Side-chain swaps in a nanobody against an Agromyces head-tail adaptor protein

The target is the head-tail adaptor protein from Agromyces.

Target sequence: MGTNRRYPDRADERADEIRLEQAKLGSPVSLTTAEVRRTGHGAEAREPIPVNASVRYRFVYEEPRTVEGEAMAWTRGAVLVKYLDPVTNQDQFVWVYANAVTRRTQP

Starting nanobody, numbered sequentially along the chain: QWQLVESGGGLVQAGGSLRLSCTASGFTLDLYMMGWYRQTAGNEREWVAFITAGDIKIYADSVKGRFTISRDNAKNTVYLQMNSLKPEDTAVYYCAAGLDEYNRFSWGQGTPVTVSS

All structures and binding effects described here are computed predictions; none are measured.

The first mutant is M33V in CDR1, where the binder's Met33 grazes target Ser30, Leu80, Phe93 and Trp95. Given this swap, the model expects greatly diminished binding. It finds no reliable pose, so the starting design remains our template. Perhaps a short, branched valine cannot reach a hydrophobic patch that flexible methionine can.

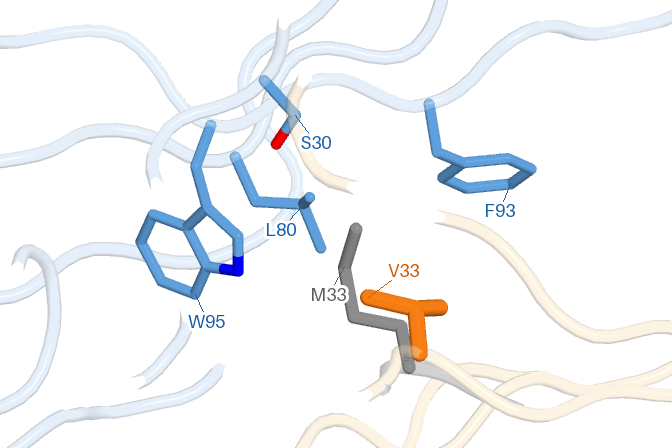
M33V, with the old side chain in gray, the new one in orange, and target Ser30, Leu80, Phe93 and Trp95 in blue. Dashes in these pictures mark polar contacts in a single prediction; the description keeps to bonds found in a majority of the models.

D30T/N103S changes CDR1 Asp30, which has no stable partner, and CDR3 Asn103, which brushes target Ser27. The predicted verdict is essentially unchanged binding, and neither swap is kept. Neither new residue engages the target steadily. The binder shifts, letting its Arg104 form a salt bridge with target Asp85 and a hydrogen bond to the Gly26 backbone, without net benefit.

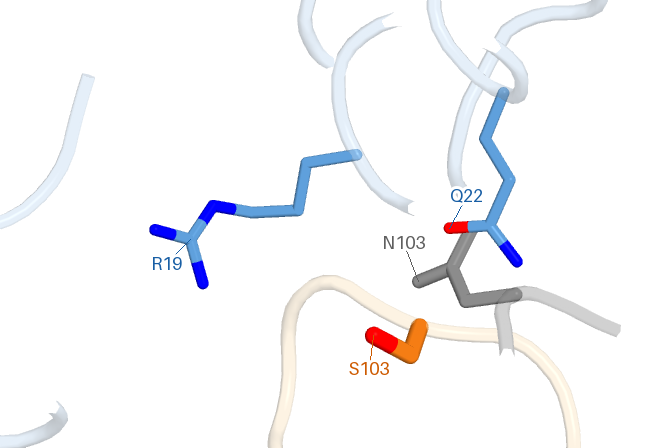
N103S, shown with target Arg19 and Gln22.

Y102H replaces a CDR3 tyrosine that has no settled contact in this template. The computed bottom line is binding more or less unaffected, so tyrosine stays. His102 makes a backbone hydrogen bond to target Ser27, while the binder's framework Glu44 loses its bond to target Asn89. The gain and loss may cancel.

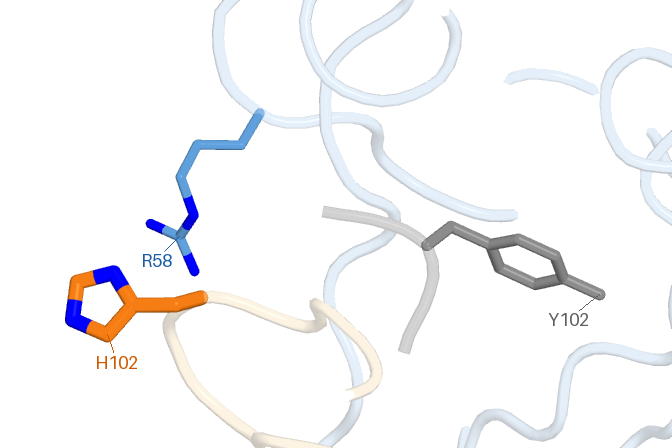
Y102H, shown with target Arg58.

In CDR2, I56L alters an isoleucine lying against target Gly42, Ala43, Glu44 and Ala73. Placed in the template, the swap seems favorable to predicted binding, and it is carried forward. The pose adjusts: Leu56 keeps the Gly42 to Glu44 loop and trades Ala73 for Trp95, while binder Lys57 gains a backbone hydrogen bond to target Glu44. Moving the side-chain branch away from the backbone may let CDR2 settle better against that loop.

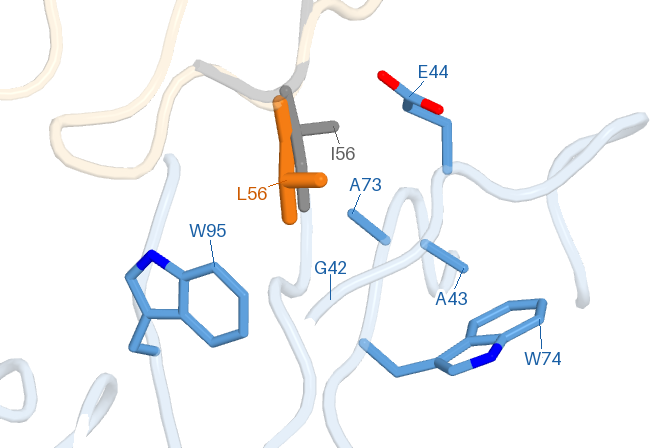
I56L among target Gly42, Ala43, Glu44, Ala73, Trp74 and Trp95.

F50Y adds a hydroxyl to the CDR2 ring that rests on target Phe93. Next to the template, this mutant is predicted to bind far worse, and it is dropped. No dependable complex emerges. My inference is that the hydroxyl lands in a snug, nonpolar spot that lacks either the room or a hydrogen-bond partner for it.

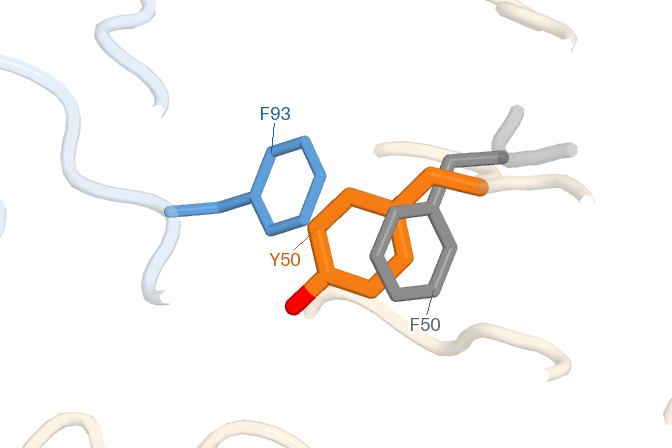
F50Y beside target Phe93.

M33Y/L56W enlarges both Met33, now against target Leu80 and Phe93, and Leu56, against the target's Gly42 to Glu44 loop and Trp95. With this pair, the modelled association deteriorates sharply, and the template stands. The binder cannot be placed with confidence. Crowding by the bulky aromatics is plausible, though either swap could be responsible.

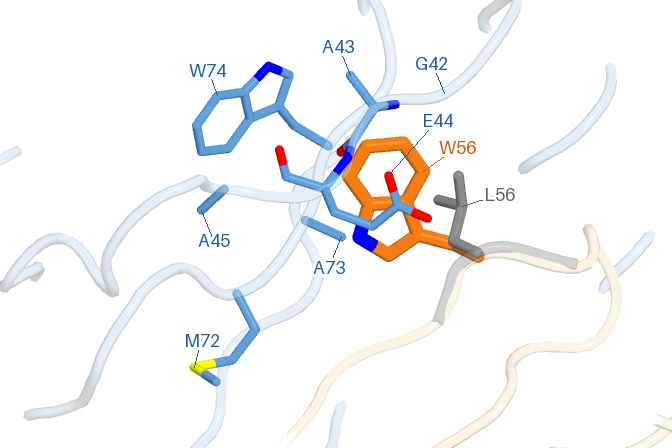
L56W with target Gly42 to Ala45 and Met72 to Trp74.

In I58W/N103E, the outgoing CDR2 isoleucine sits on target Met72 and Phe93, and the CDR3 asparagine lightly touches target Ser27 and Pro28. Given these swaps, the model expects much weaker binding, so both are discarded. There is no trustworthy pose to inspect. Tryptophan may overfill its site, or the added negative charge may be unwelcome.

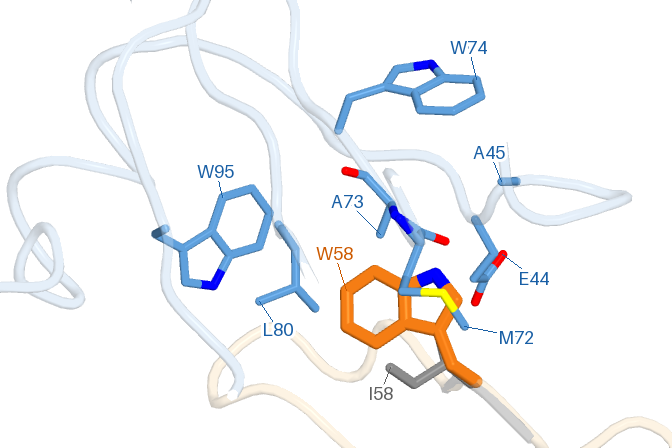
I58W with target Glu44, Ala45, Met72 to Trp74, Leu80 and Trp95.

D100N/Y102W changes CDR3 residues with only glancing contacts, Asp100 to target Ser30 and Tyr102 to target Arg58. The computed verdict is severely reduced binding, and neither is retained. No convincing docking is found. Such faint contacts hardly explain the loss, although removing a charge and enlarging a ring could reshape the loop.

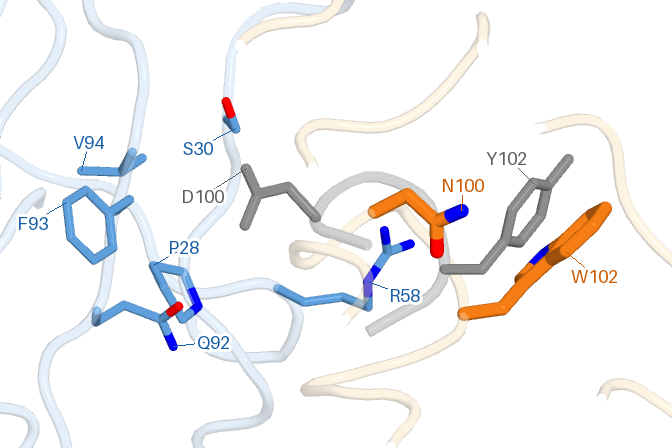
D100N/Y102W with target Pro28, Ser30, Arg58 and Gln92 to Val94.

K57R/R104T replaces CDR2 Lys57, with its backbone hydrogen bond to target Glu44, and CDR3 Arg104, which has no lasting contact. The bottom line is better predicted binding, and this becomes the template. Arg57 keeps the same bond, as one might expect of a backbone interaction, and Thr104 also lacks a steady partner. The contacts do not explain the gain or tell us which swap supplies it.

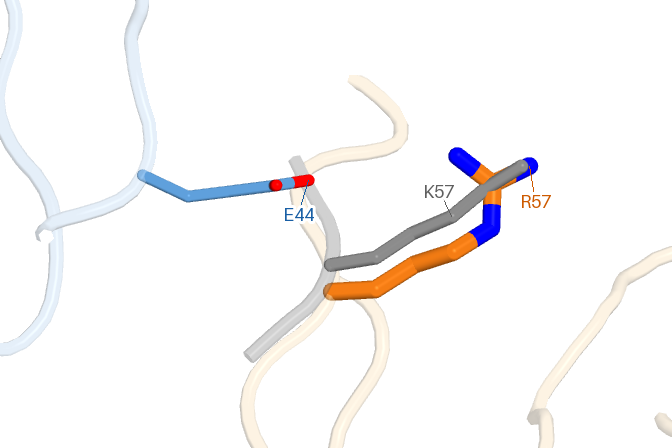
K57R beside target Glu44.

E101Y/Y102E reverses two CDR3 neighbors. In the template, Glu101 bonds backbone to backbone with target Ser30, and Tyr102 leans on target Val29 and Arg58. The reversal seems strongly unfavorable to modelled binding and is set aside. The pose becomes uncertain. Glutamate might complement Arg58 in charge, but it probably cannot replace the ring's broad packing surface, and tyrosine may also fit poorly at 101.

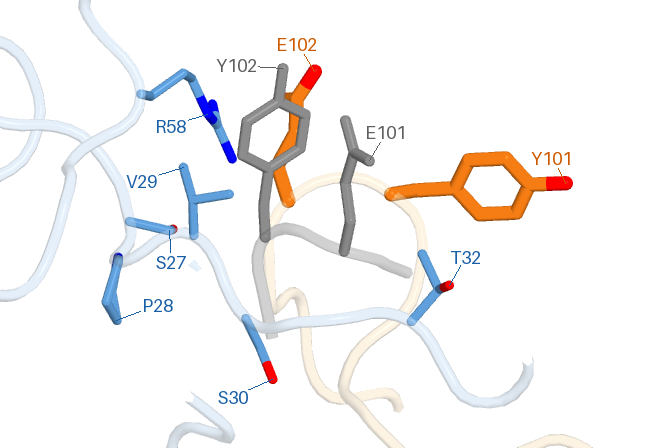
E101Y/Y102E with target Ser27 to Ser30, Thr32 and Arg58.

L31F/L56G alters CDR1 Leu31, which makes a backbone hydrogen bond to target Thr33, and removes the Leu56 side chain from target Trp95 and the Gly42 to Glu44 loop. Next to the template, the mutant is expected to bind much worse, and both leucines stay. No clear binding mode survives. Glycine would plausibly leave a gap and loosen CDR2, but the phenylalanine may share the blame.

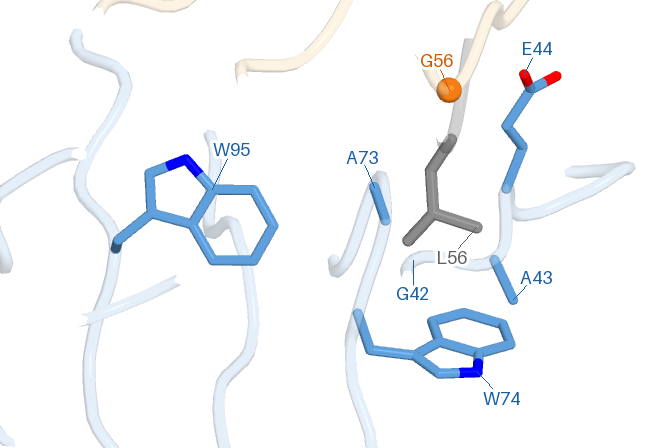
L56G among target Gly42 to Glu44, Ala73, Trp74 and Trp95.

N103G/T104N replaces CDR3 Asn103, by now hydrogen-bonded to the backbone of target Phe93, and its unengaged neighbor Thr104. With these swaps, the computed association falls away steeply, and neither goes forward. The model offers no firm placement. Glycine could cost both a polar anchor and loop stiffness, though its effect cannot be separated from that of Asn104.

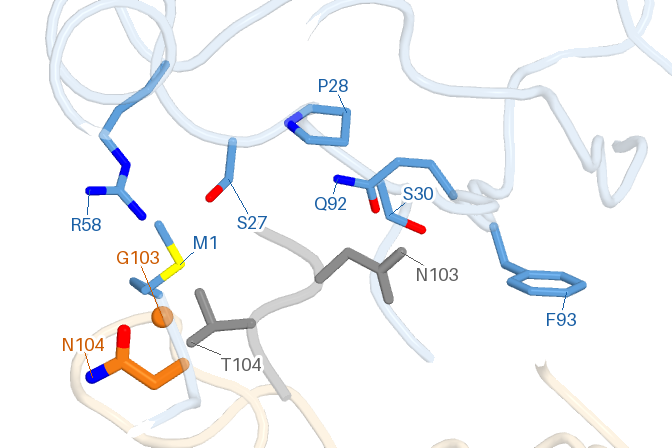
N103G/T104N with target Ser27, Pro28, Ser30, Arg58, Gln92 and Phe93.

G54L/E101Q puts a side chain on CDR2 Gly54, which has no regular contact, and neutralizes CDR3 Glu101, whose backbone pairs with that of target Ser30. Given both, the model expects improved binding, and they enter the template. Leu54 reaches Val36 and Arg37 on a target helix, and binder Ala53 gains a backbone hydrogen bond to Arg37. Gln101 keeps the Ser30 bond and adds packing against target Thr32, while binder Met33 leaves target Leu80. Covering more helix surface and fitting a neutral amide beside Thr32 could each contribute.

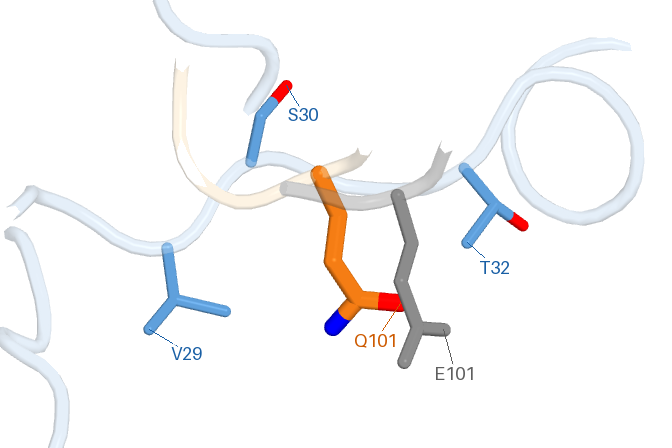
E101Q with target Val29, Ser30 and Thr32.

Y102F/F105Y moves a hydroxyl within CDR3. Tyr102 lies against target Val29 and Arg58 and makes a backbone hydrogen bond to Ser27, whereas binder Phe105 has no consistent partner. The predicted verdict is reduced binding, so the template holds. Phe102 retains only Arg58, and Tyr105 merely skims target Gln92 and Phe93. The hydroxyl at 102 may help seat the loop, although this pair does not isolate it.

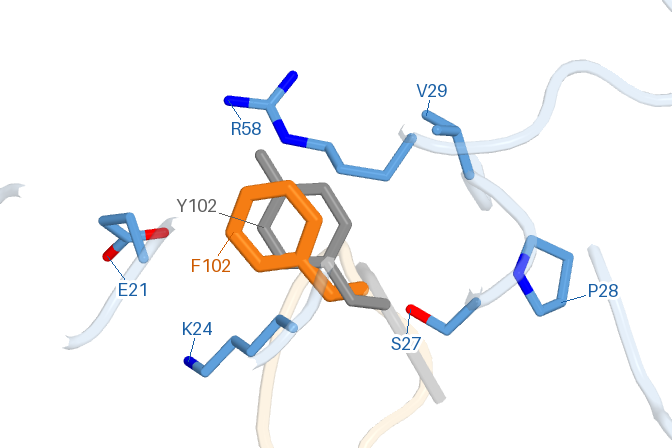
Y102F with target Glu21, Lys24, Ser27 to Val29 and Arg58.

L56I/Q101E restores two starting residues. Leu56 currently touches target Gly42 to Glu44, Ala73 and Trp95, and Gln101 holds target Ser30 and Thr32. The modelled bottom line is poorer binding, and the reversions are rejected. Ile56 keeps the same partners, but the pose moves and Glu101 instead makes a backbone hydrogen bond to target Arg58. Binder Tyr37 gains a bond to the target's Asp91 backbone, while binder Arg57 loses its bond to target Glu44 and Tyr102 leaves target Val29. The backbone bond at 57 again goes with leucine at 56, suggesting that loop seating matters, though Glu101 may contribute.

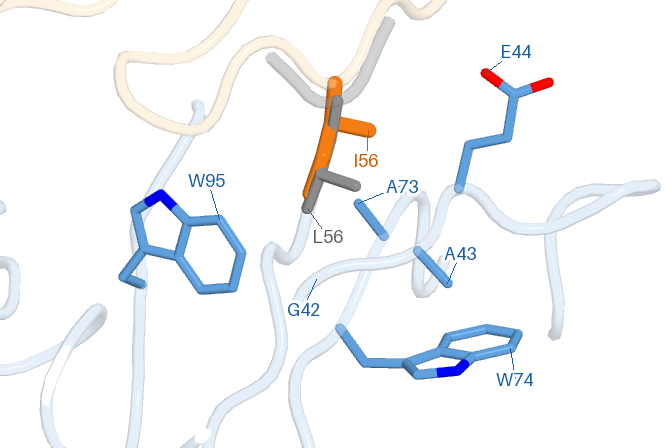
L56I among target Gly42 to Glu44, Ala73, Trp74 and Trp95.

T104A/F105P changes two CDR3 residues that make no sustained contact. Placed in the template, the pair seems unfavorable to predicted binding and is left behind. The new residues are equally unengaged, yet binder Gln101, Tyr102 and Asn103 lose their contacts with target Ser30, Val29 and Gln92, respectively. Binder Met33 regains target Leu80. The effect is probably indirect, perhaps from proline constraining the backbone that presents the loop.

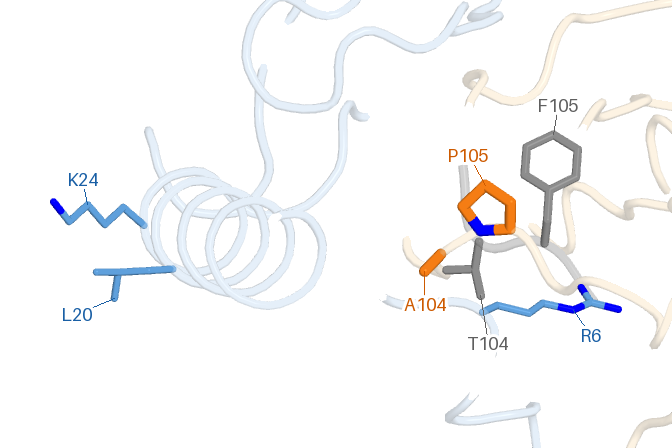
T104A/F105P with target Arg6, Leu20 and Lys24.

In A53W/N103S, the outgoing CDR2 alanine touches target Thr33 and makes a backbone hydrogen bond to Arg37, while CDR3 Asn103 bonds to target Gln92 and the Phe93 backbone. Next to the template, the mutant is computed to bind worse and is not adopted. Trp53 spreads over target Thr33, Val36, Arg37 and Trp95, and binder Met33 recovers target Leu80, but the Arg37 bond goes and binder Leu54 loses Val36. The shorter Ser103 keeps only the Phe93 bond. The added packing apparently fails to repay these losses.

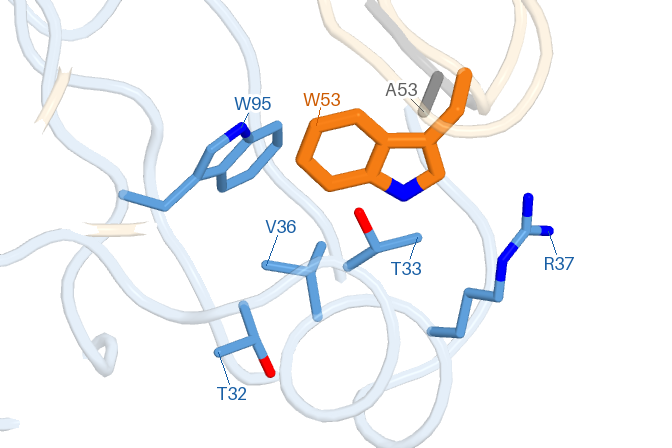
A53W with target Thr32, Thr33, Val36, Arg37 and Trp95.

T104Y puts an aromatic ring in place of a CDR3 threonine that has no steady partner. With this swap, the predicted association deteriorates greatly, and threonine stays. Tyr104 finds no partner either, but the binder repositions. Its Phe50 and Ile58 meet target Leu80 and its Gln101 meets target Phe93, while framework Trp47 loses target Met72 and Lys82, and Ile58 loses Phe93. Bulk here may disturb CDR3 enough to unseat the hydrophobic center of the interface.

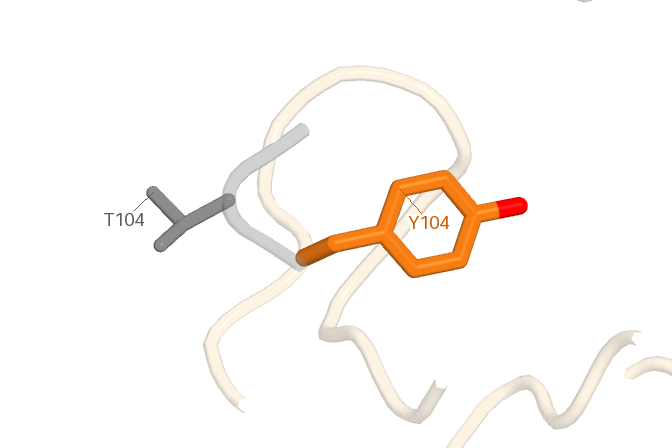
T104Y, with no target residue near enough to be drawn.

The best design overall carries G54L/I56L/K57R/E101Q/R104T. It is predicted to bind far better than the starting nanobody, with a confidently modelled interface.

Final sequence: QWQLVESGGGLVQAGGSLRLSCTASGFTLDLYMMGWYRQTAGNEREWVAFITALDLRIYADSVKGRFTISRDNAKNTVYLQMNSLKPEDTAVYYCAAGLDQYNTFSWGQGTPVTVSS

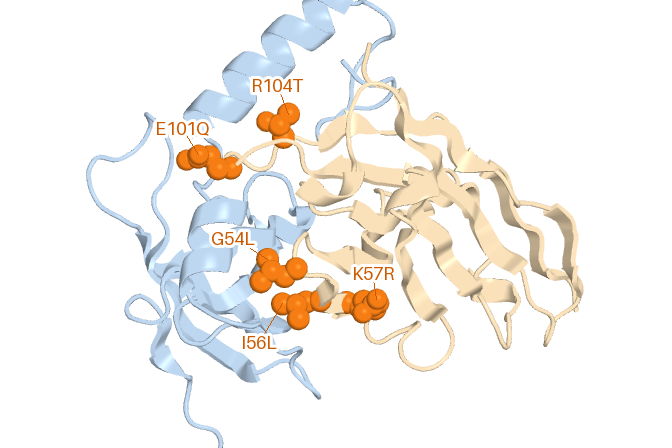
The whole final complex, with the target pale blue, the binder pale orange and side chains that differ from the start as orange spheres.

The predictions favor a binder that covers the target's hydrophobic strand surface around Met72 and Phe93 with closely fitted, largely nonpolar side chains: Met33, Trp47, Phe50 and Ile58. Beside that patch, they favor leucine at 56 against the target's Gly42 to Glu44 loop, with a backbone hydrogen bond from 57. Small Ala53 beside aliphatic Leu54 appears to suit the target helix, where binder Leu31 also bonds to target Thr33.

In CDR3, the preferred arrangement has Gln101 along target Ser30 and Thr32, the Tyr102 ring on target Val29 and Arg58, and polar Asn103 bonding to target Gln92 and the Phe93 backbone. The framework adds hydrogen bonds from its Glu44 to target Asn89 and Gln90, and from its Lys64 to the target's Arg46 backbone.

The clearest predicted liabilities are valine at 33, a ring hydroxyl at 50 and tyrosine at 104, even though that last position makes no steady contact. Paired swaps argue more tentatively against tryptophan at 53, 56, 58 or 102, glycine at 56 or 103, and proline at 105.